The binder covers a patch of a SirA-like protein from Bacillales that is built around an exposed strand, with a helix to one side and charged residues on the neighbouring strands and loops.

The target sequence is: MSIKKQDQVLVSGSLDVRGESCPYPELYTLDAIKQLESGQILEVIADCPQSFINVPESAEKHGHKVLNTVKNGSTSYFYIQVK

The starting binder is a nanobody of 124 residues: EVQLVESGGGVVQPGRSLRLSCAASGFTLSSYFMHWVRQAPGKGLEWIGYIDRYGETRYNPSLKSLVTISRDDSTNTLYLQMNSLRAEDTAIYYCAKDSEKRFALEDPNAIEYWGKGTLVTVSS

The predicted pose of the binder on its target:
């Protein structure tokens, strides 16, 4: 089940890093977070297999909260609340 | 030079449907997040939604059932389909281009490039 368009997770921004190879999805995620305020939610969309692990782990390492991860085929959707 | 020209606005009766167009020039529309935003008389900007470079859409939850965003890459044109229009949908409707290819904020105050808007008046 995709939560992207139907599940109404309110996000403040969306980062589309499909087509990017590691480590760029996690680097771009950290950069996008800097443009958001505490408590705001970032959607990250990635299709690099390592991103399924690396994006949420990097966000948590930097103190952000991963609210949800959804995988649809080769595409992963991460919902990260900025600390 | 980036240019965005909205069209298709006008006076329409409640309950009817309307499709707005946004002709884009100076860039490839499908390479960016493209947004629709509206501003009702006396109100602030209200983000409607966007379409991303893969053709996926995201909508303001309060408007999700009423609107559909699409584009035609061969004519470099963005569309907004609005259904079951109500008086509160009276507004100036803007198409807007995000400056970034990978990142979009759902805050209309963060969007750099805007069309001049097209007025939609929903009135009996």
């Amino acid at each position: 089940m995709s939560i992207k368009k139907q599940d109404q997770v309110l996000v403040s921004g969306s980062l589309d890093v499909r087509g990017e190879s590691c480590p760029y999805p996690e680097l771009y995620t950290l950069d996008a977070i800097k443009q958001l305020e505490s408590g705001q939610i970032l959607e990250v969309i990635a299709d690099c297999p390592q991103s399924f692990i690396n994006v949420p782990e990097s966000a948590e390492k930097h103190g952000h909260k991963v609210l949800n991860t959804v995988k649809n085929g080769s595409t992963s959707y991460f919902y990260i609340q900025v600390k | 030079e980036v240019q965005l020209v909205e069209s298709g606005g006008g006076v329409v009766q409640p309950g009817r449907s309307l499709r707005l167009s946004c002709a884009a020039s100076g860039f490839t529309l499908s390479s960016y997040f493209m947004h629709w935003v509206r501003q009702a008389p006396g109100k602030g900007l209200e983000w409607i939604g966007y379409i991303d470079r893969y053709g996926e859409t995201r909508y303001n939850p309060s408007l999700k059932s009423l609107v559909t965003i699409s584009r035609d890459d061969s004519t470099n044109t963005l569309y907004l389909q609005m259904n079951s229009l109500r008086a509160e949908d009276t507004a100036i409707y803007y198409c807007a281009k995000d400056s970034e290819k990978r990142f979009a904020l759902e805050d209309p105050n963060a969007i750099e490039y805007w069309g001049k808007g097209t007025l939609v008046t929903v009135s009996s």

Numbering runs sequentially along each chain and follows no antibody scheme. At the start, the binder's CDR3 loop pairs its backbone with target S12, S14 and D16, while CDR2 faces the charges of target D16, R18 and E43. Every structure and outcome here is a computed prediction about the interface, not a measurement. Each step mutates the best binder so far, called the incumbent.

## Step 1: R102D

Does R102D make this a better or a worse binder?

A worse binder, by prediction. In CDR3, R102 forms a salt bridge with target E20, rests against target Y28 and shares a backbone hydrogen bond with target D16. The variant cannot be placed reliably, but a short, negative aspartate probably suits neither the acid nor the ring. The starting design remains the incumbent.

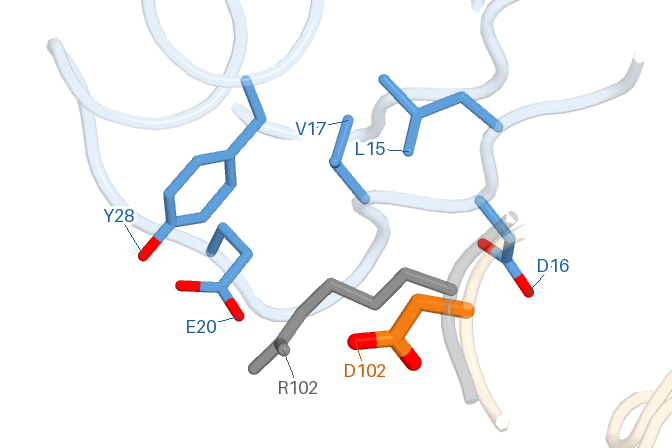
R102D is shown with the old side chain in gray, the new one in orange, and target residues including D16, E20 and Y28 in blue. Only one of the repeated predictions is pictured each time, with dashes for its possible hydrogen bonds; the description keeps to bonds found in a majority of the models.

## Step 2: Y54F

Could you say whether Y54F is a favourable change for binding?

No, it is predicted to be unfavourable and is dropped. Y54 in CDR2 lies against target D16 and R18 and hydrogen-bonds to the latter's backbone. Phenylalanine keeps the ring without the hydroxyl. Its contacts are uncertain, but a polar tip may matter beside these charges.

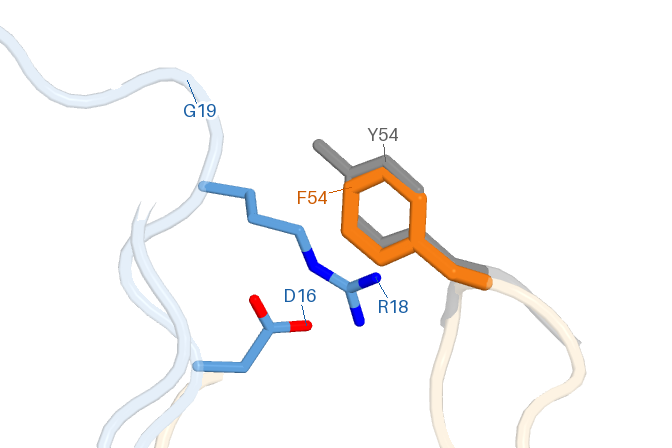
Y54F is shown beside target D16, R18 and G19.

## Step 3: R58I

Is the R58I variant affinity-enhancing, affinity-reducing or neutral?

Affinity-reducing, as modelled, so R58 stays. This CDR2 arginine touches target V11 and forms a salt bridge with target E43, though it also sits near the positive target K5. No dependable pose emerges for isoleucine. The salt bridge is probably worth more than the repulsion costs.

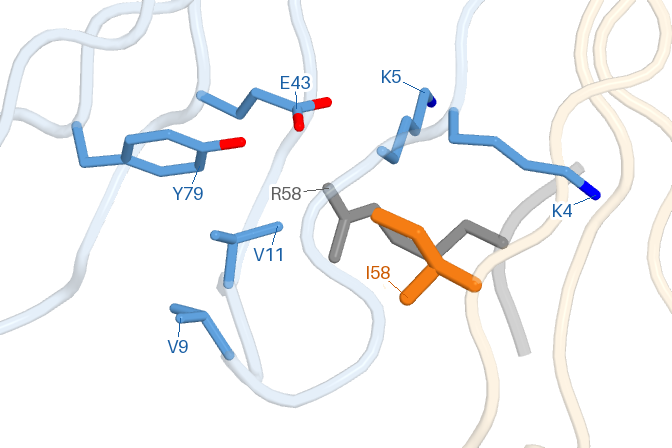
R58I is shown with target residues including K5, V11 and E43.

## Step 4: F103L+A104G+E106V

Is F103L+A104G+E106V bad news for binding?

No, it is predicted to be very good news, and this CDR3 variant becomes the incumbent. F103 spreads over target G13, S14, L15, A32, Q35 and L42, whereas leucine keeps only the nonpolar L15 and A32. G104 retains the backbone hydrogen bond to target S14. V106 retains the backbone bond and packing at target S12 but gives up target V11.

Elsewhere, binder F33 gains packing against target S14, and binder E100 a hydrogen bond to target Q35. Smaller side chains may let the loop settle better, though no single mutation can take the credit.

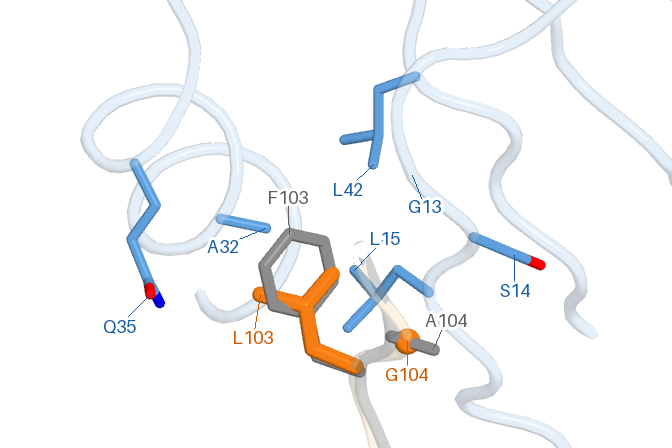
F103L and A104G are shown with target residues including S14, L15 and A32.

## Step 5: T57M

Does T57M reduce the binder's affinity for the target?

No, predicted affinity seems steady, and the incumbent keeps T57. This CDR2 residue has a backbone hydrogen bond to target Q6, while methionine makes no lasting contact. That bond appears to contribute little.

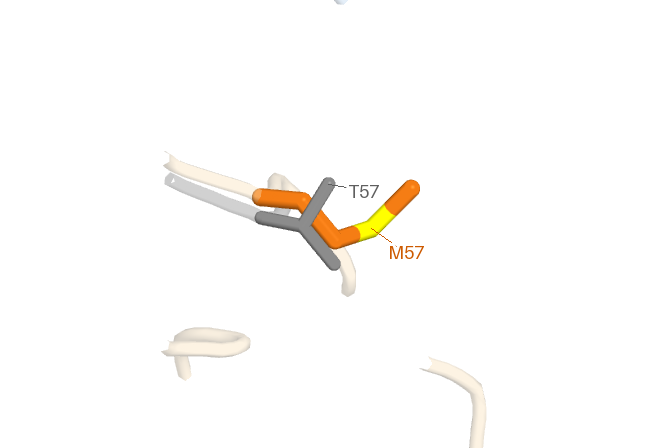
T57M is shown with no target residue close enough to draw.

## Step 6: L103F+V106D

Would you expect a better or a worse binder from L103F+V106D?

A far worse one in the prediction, so neither mutation is kept. In the incumbent, L103 contacts target L15 and A32, and V106 lies along target S12. The variant has no trustworthy pose. The restored ring may crowd CDR3, or aspartate may be costly to take out of water, but the two effects cannot be separated.

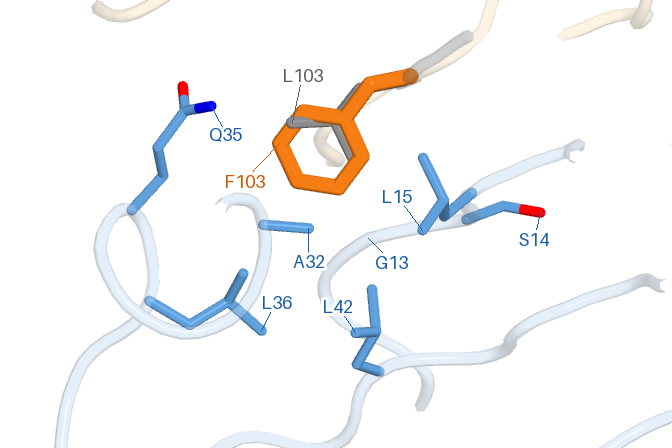
L103F is shown among target residues including L15, A32, Q35 and L42.

## Step 7: R53P+Y54F

Is R53P+Y54F a favourable change for binding the target?

No, it is computed to be strongly unfavourable and is discarded. R53 in CDR2 makes a salt bridge with target D16 and a hydrogen bond to the backbone of target R18. Proline makes neither, while F54 packs against both residues as tyrosine does. Suspicion falls on proline, which also restricts the backbone, but Y54F scores poorly alone in step 2 and may share the blame.

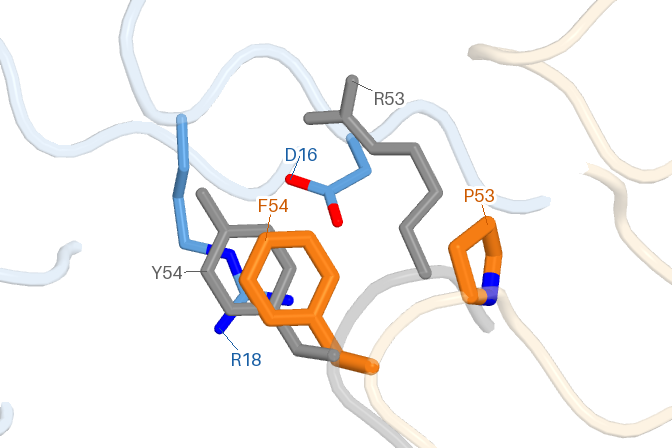
R53P and Y54F are shown next to target D16 and R18.

## Step 8: L103R

How would you classify L103R: affinity-enhancing, affinity-reducing or neutral?

Sharply affinity-reducing, by prediction, so L103 stays. Leucine sits against target L15 and A32, and neither can compensate a buried charge. That mismatch is a likely explanation, although the arginine variant's position on the target is unresolved.

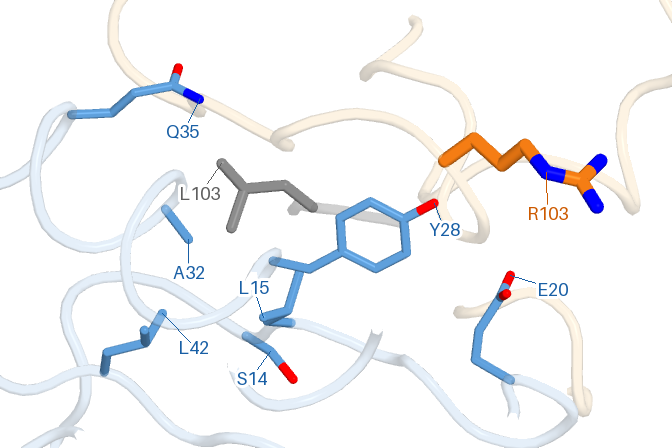
L103R is laid onto the earlier design's pose, near target L15, Y28, A32 and Q35.

## Step 9: D52L

May I ask whether D52L is bad news for binding?

No, the prediction is good news, and L52 joins the incumbent. D52 in CDR2 forms a salt bridge with target R18 but lies close to the negative target D16. Leucine only grazes those residues and target I45, so relief from repulsion may explain the gain.

The surroundings shift too. Binder Y50 gains a hydrogen bond to the backbone of target S14, and binder R58 leaves target V11. Target D16 loses its salt bridge with binder R53 and now has the acidic binder E56 nearby.

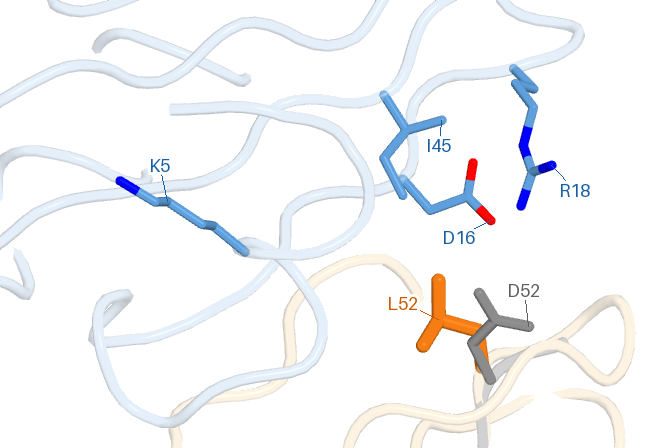
D52L is shown with target K5, D16, R18 and I45.

## Step 10: R58T+R102S

Does R58T+R102S lower affinity for the target?

Yes, modelled affinity seems to fall steeply, and both arginines stay. R58 pairs with target E43, and R102 with target E20 while leaning on target Y28. The variant's contacts cannot be read with confidence, but small neutral side chains presumably lack the reach and charge these sites need.

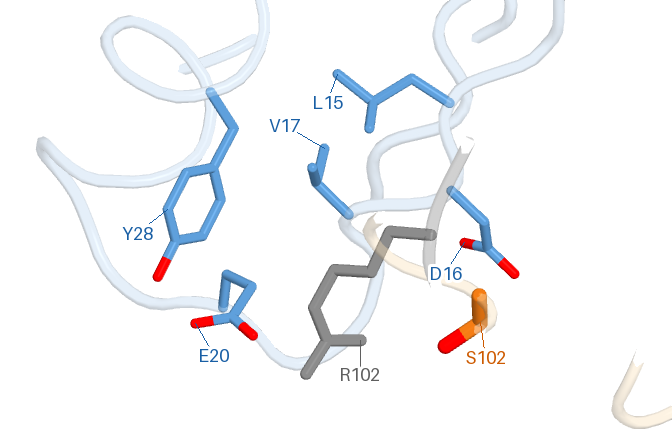
R102S is shown near target residues including D16, E20 and Y28.

## Step 11: R58L+G104H

Does R58L+G104H give a better or a worse binder?

A much worse binder, as computed, and the incumbent stands. No reliable complex is predicted. Leucine cannot reproduce the salt bridge from R58 to target E43, and histidine may be too bulky where G104 bonds to the backbone of target S14. Either or both could be responsible.

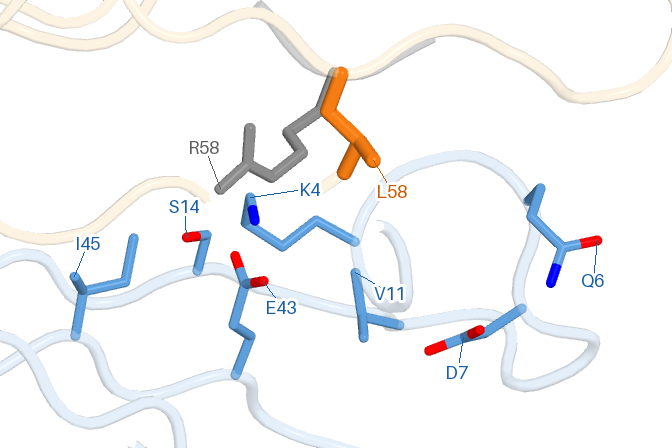
R58L is shown with target residues including V11, E43 and I45.

## Step 12: L29I+Y54R

Could you say whether L29I+Y54R favours binding?

Yes, it is predicted to be favourable, and both mutations are carried forward. Binder position 29 in CDR1 has no stable target contact before or after. Y54 packs against target D16 and R18, whereas R54 touches only R18, despite their like charges. Binder E56 is also no longer close to target D16. Easing that repulsion may help, but the contacts do not clearly explain the gain or assign it to either mutation.

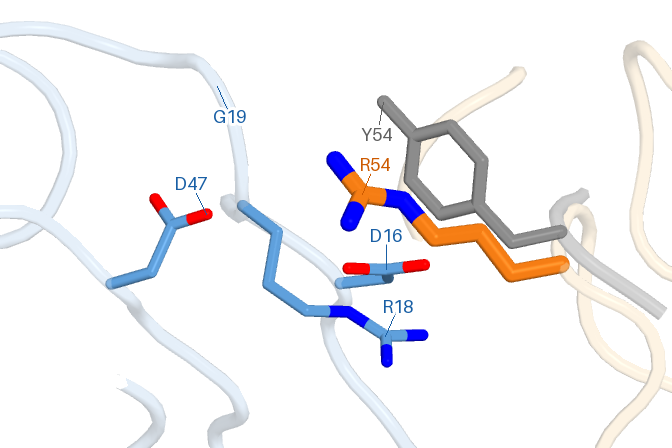
Y54R is shown beside target D16, R18, G19 and D47.

## Step 13: F33N

Is F33N affinity-enhancing, affinity-reducing or neutral?

Strongly affinity-reducing in the model, so F33 stays. This CDR1 ring covers target S14 and D16, while asparagine merely brushes S14. Binder L52 gains packing at target S14, and binder R54 gains a salt bridge with target D16 and a hydrogen bond to the backbone of target R18. These additions apparently cannot replace the ring's broad surface.

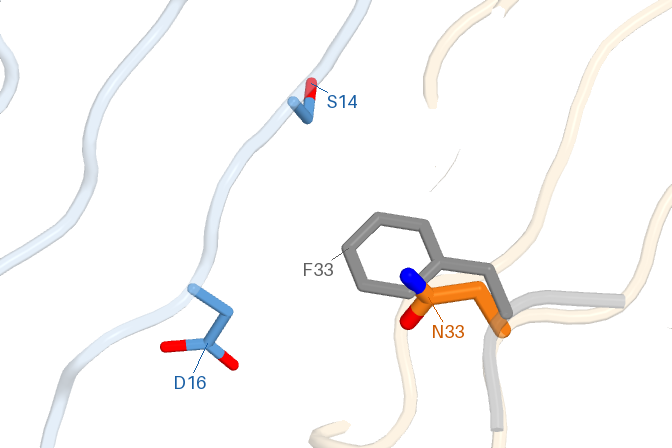
F33N is shown against target S14 and D16.

## Step 14: E100D+G104A+V106P

Would E100D+G104A+V106P be bad news for binding?

Yes, very bad news by prediction, and none of these CDR3 mutations is kept. The shorter D100 loses the hydrogen bond to target Q35. P106 still touches target S12 but loses the backbone bond, plausibly because proline has no amide hydrogen to donate. A104 keeps its backbone bond to target S14, although binder F33 stops packing there. The share due to each mutation is unknown.

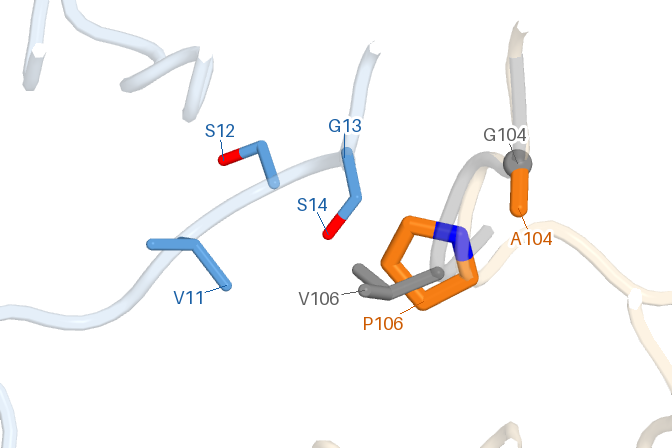
G104A and V106P are shown along target V11, S12, G13 and S14.

## Step 15: L105T

Does L105T reduce the binder's affinity?

Yes, computed affinity seems to decrease, so L105 remains. This CDR3 leucine lightly touches target S12, G13, Q35 and L36, and threonine keeps all but Q35. So small a difference explains little, though the smaller, more polar side chain may fill the space less well.

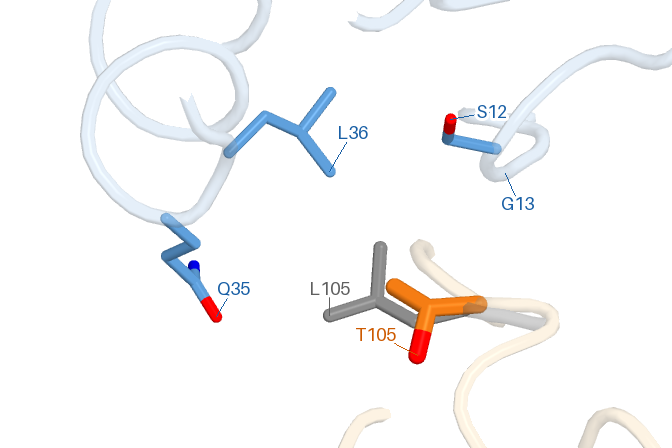
L105T is shown with target S12, G13, Q35 and L36.

## Step 16: R58Q+E100T+R102N

Is the binder better or worse with R58Q+E100T+R102N?

It is predicted to be far worse, and the incumbent is unchanged. R58, E100 and R102 engage target E43, Q35 and E20, respectively. The variant finds no convincing pose. Its new side chains can form hydrogen bonds but not salt bridges, which suggests that polarity alone cannot replace this set of contacts.

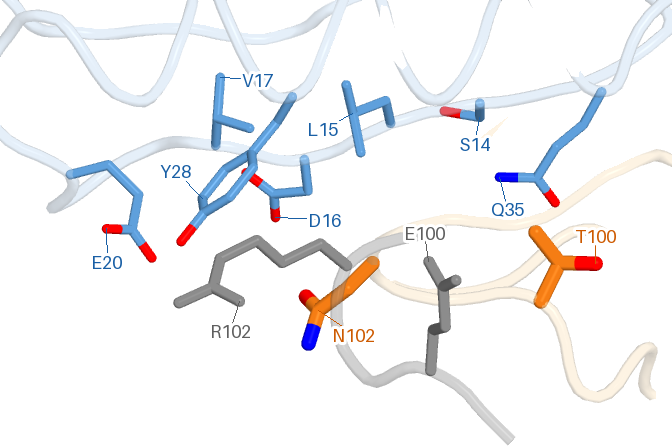
E100T and R102N are shown with target residues including E20, Y28 and Q35.

## Step 17: D98P

Would you call D98P a favourable change for binding?

Yes, it is modelled as favourable and enters the incumbent. Neither residue at this CDR3 position holds a contact with the target, but binder R54 gains a salt bridge with target D47. The effect seems indirect. Proline may stiffen the loop, though the contacts do not establish the cause.

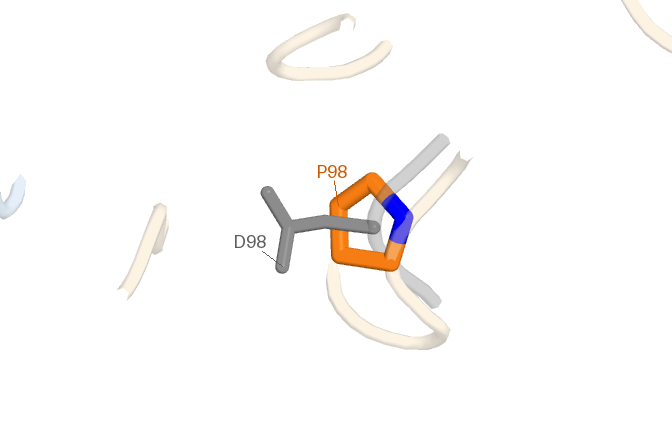
D98P is shown with no target residue near enough to draw.

## The resulting design

The best design is that of step 17, which carries L29I+D52L+Y54R+D98P+F103L+A104G+E106V. It is predicted to bind far better than the start, with a confidently modelled interface.

Its sequence is: EVQLVESGGGVVQPGRSLRLSCAASGFTISSYFMHWVRQAPGKGLEWIGYILRRGETRYNPSLKSLVTISRDDSTNTLYLQMNSLRAEDTAIYYCAKPSEKRLGLVDPNAIEYWGKGTLVTVSS

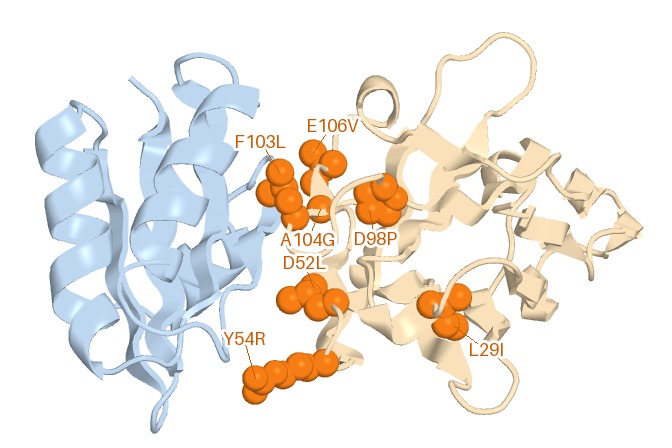
The whole final complex shows the target in pale blue and the binder in pale orange, with side chains that differ from the start as orange spheres.

## What this target wants

The predictions favour a CDR3 whose backbone at 102, 104 and 106 pairs with target D16, S14 and S12. Binder L103, G104 and V106 work as a set, with the leucine against target L15 and A32. Long, positive side chains at binder 58 and 102 reach target E43 and E20, and an aromatic ring at binder 33 covers target S14 and D16.

Around this core, the models prefer leucine at binder 52 and 105 and proline at 98. Binder R54, adopted together with I29, ends up paired with target D47. The predictions argue against replacing binder R58 or R102, putting a charge at 103, trading the ring at 33 for a small polar group, or placing an acid at 52 beside target D16. Proline at binder 53 or 106 also looks risky, although each is tested only in combination.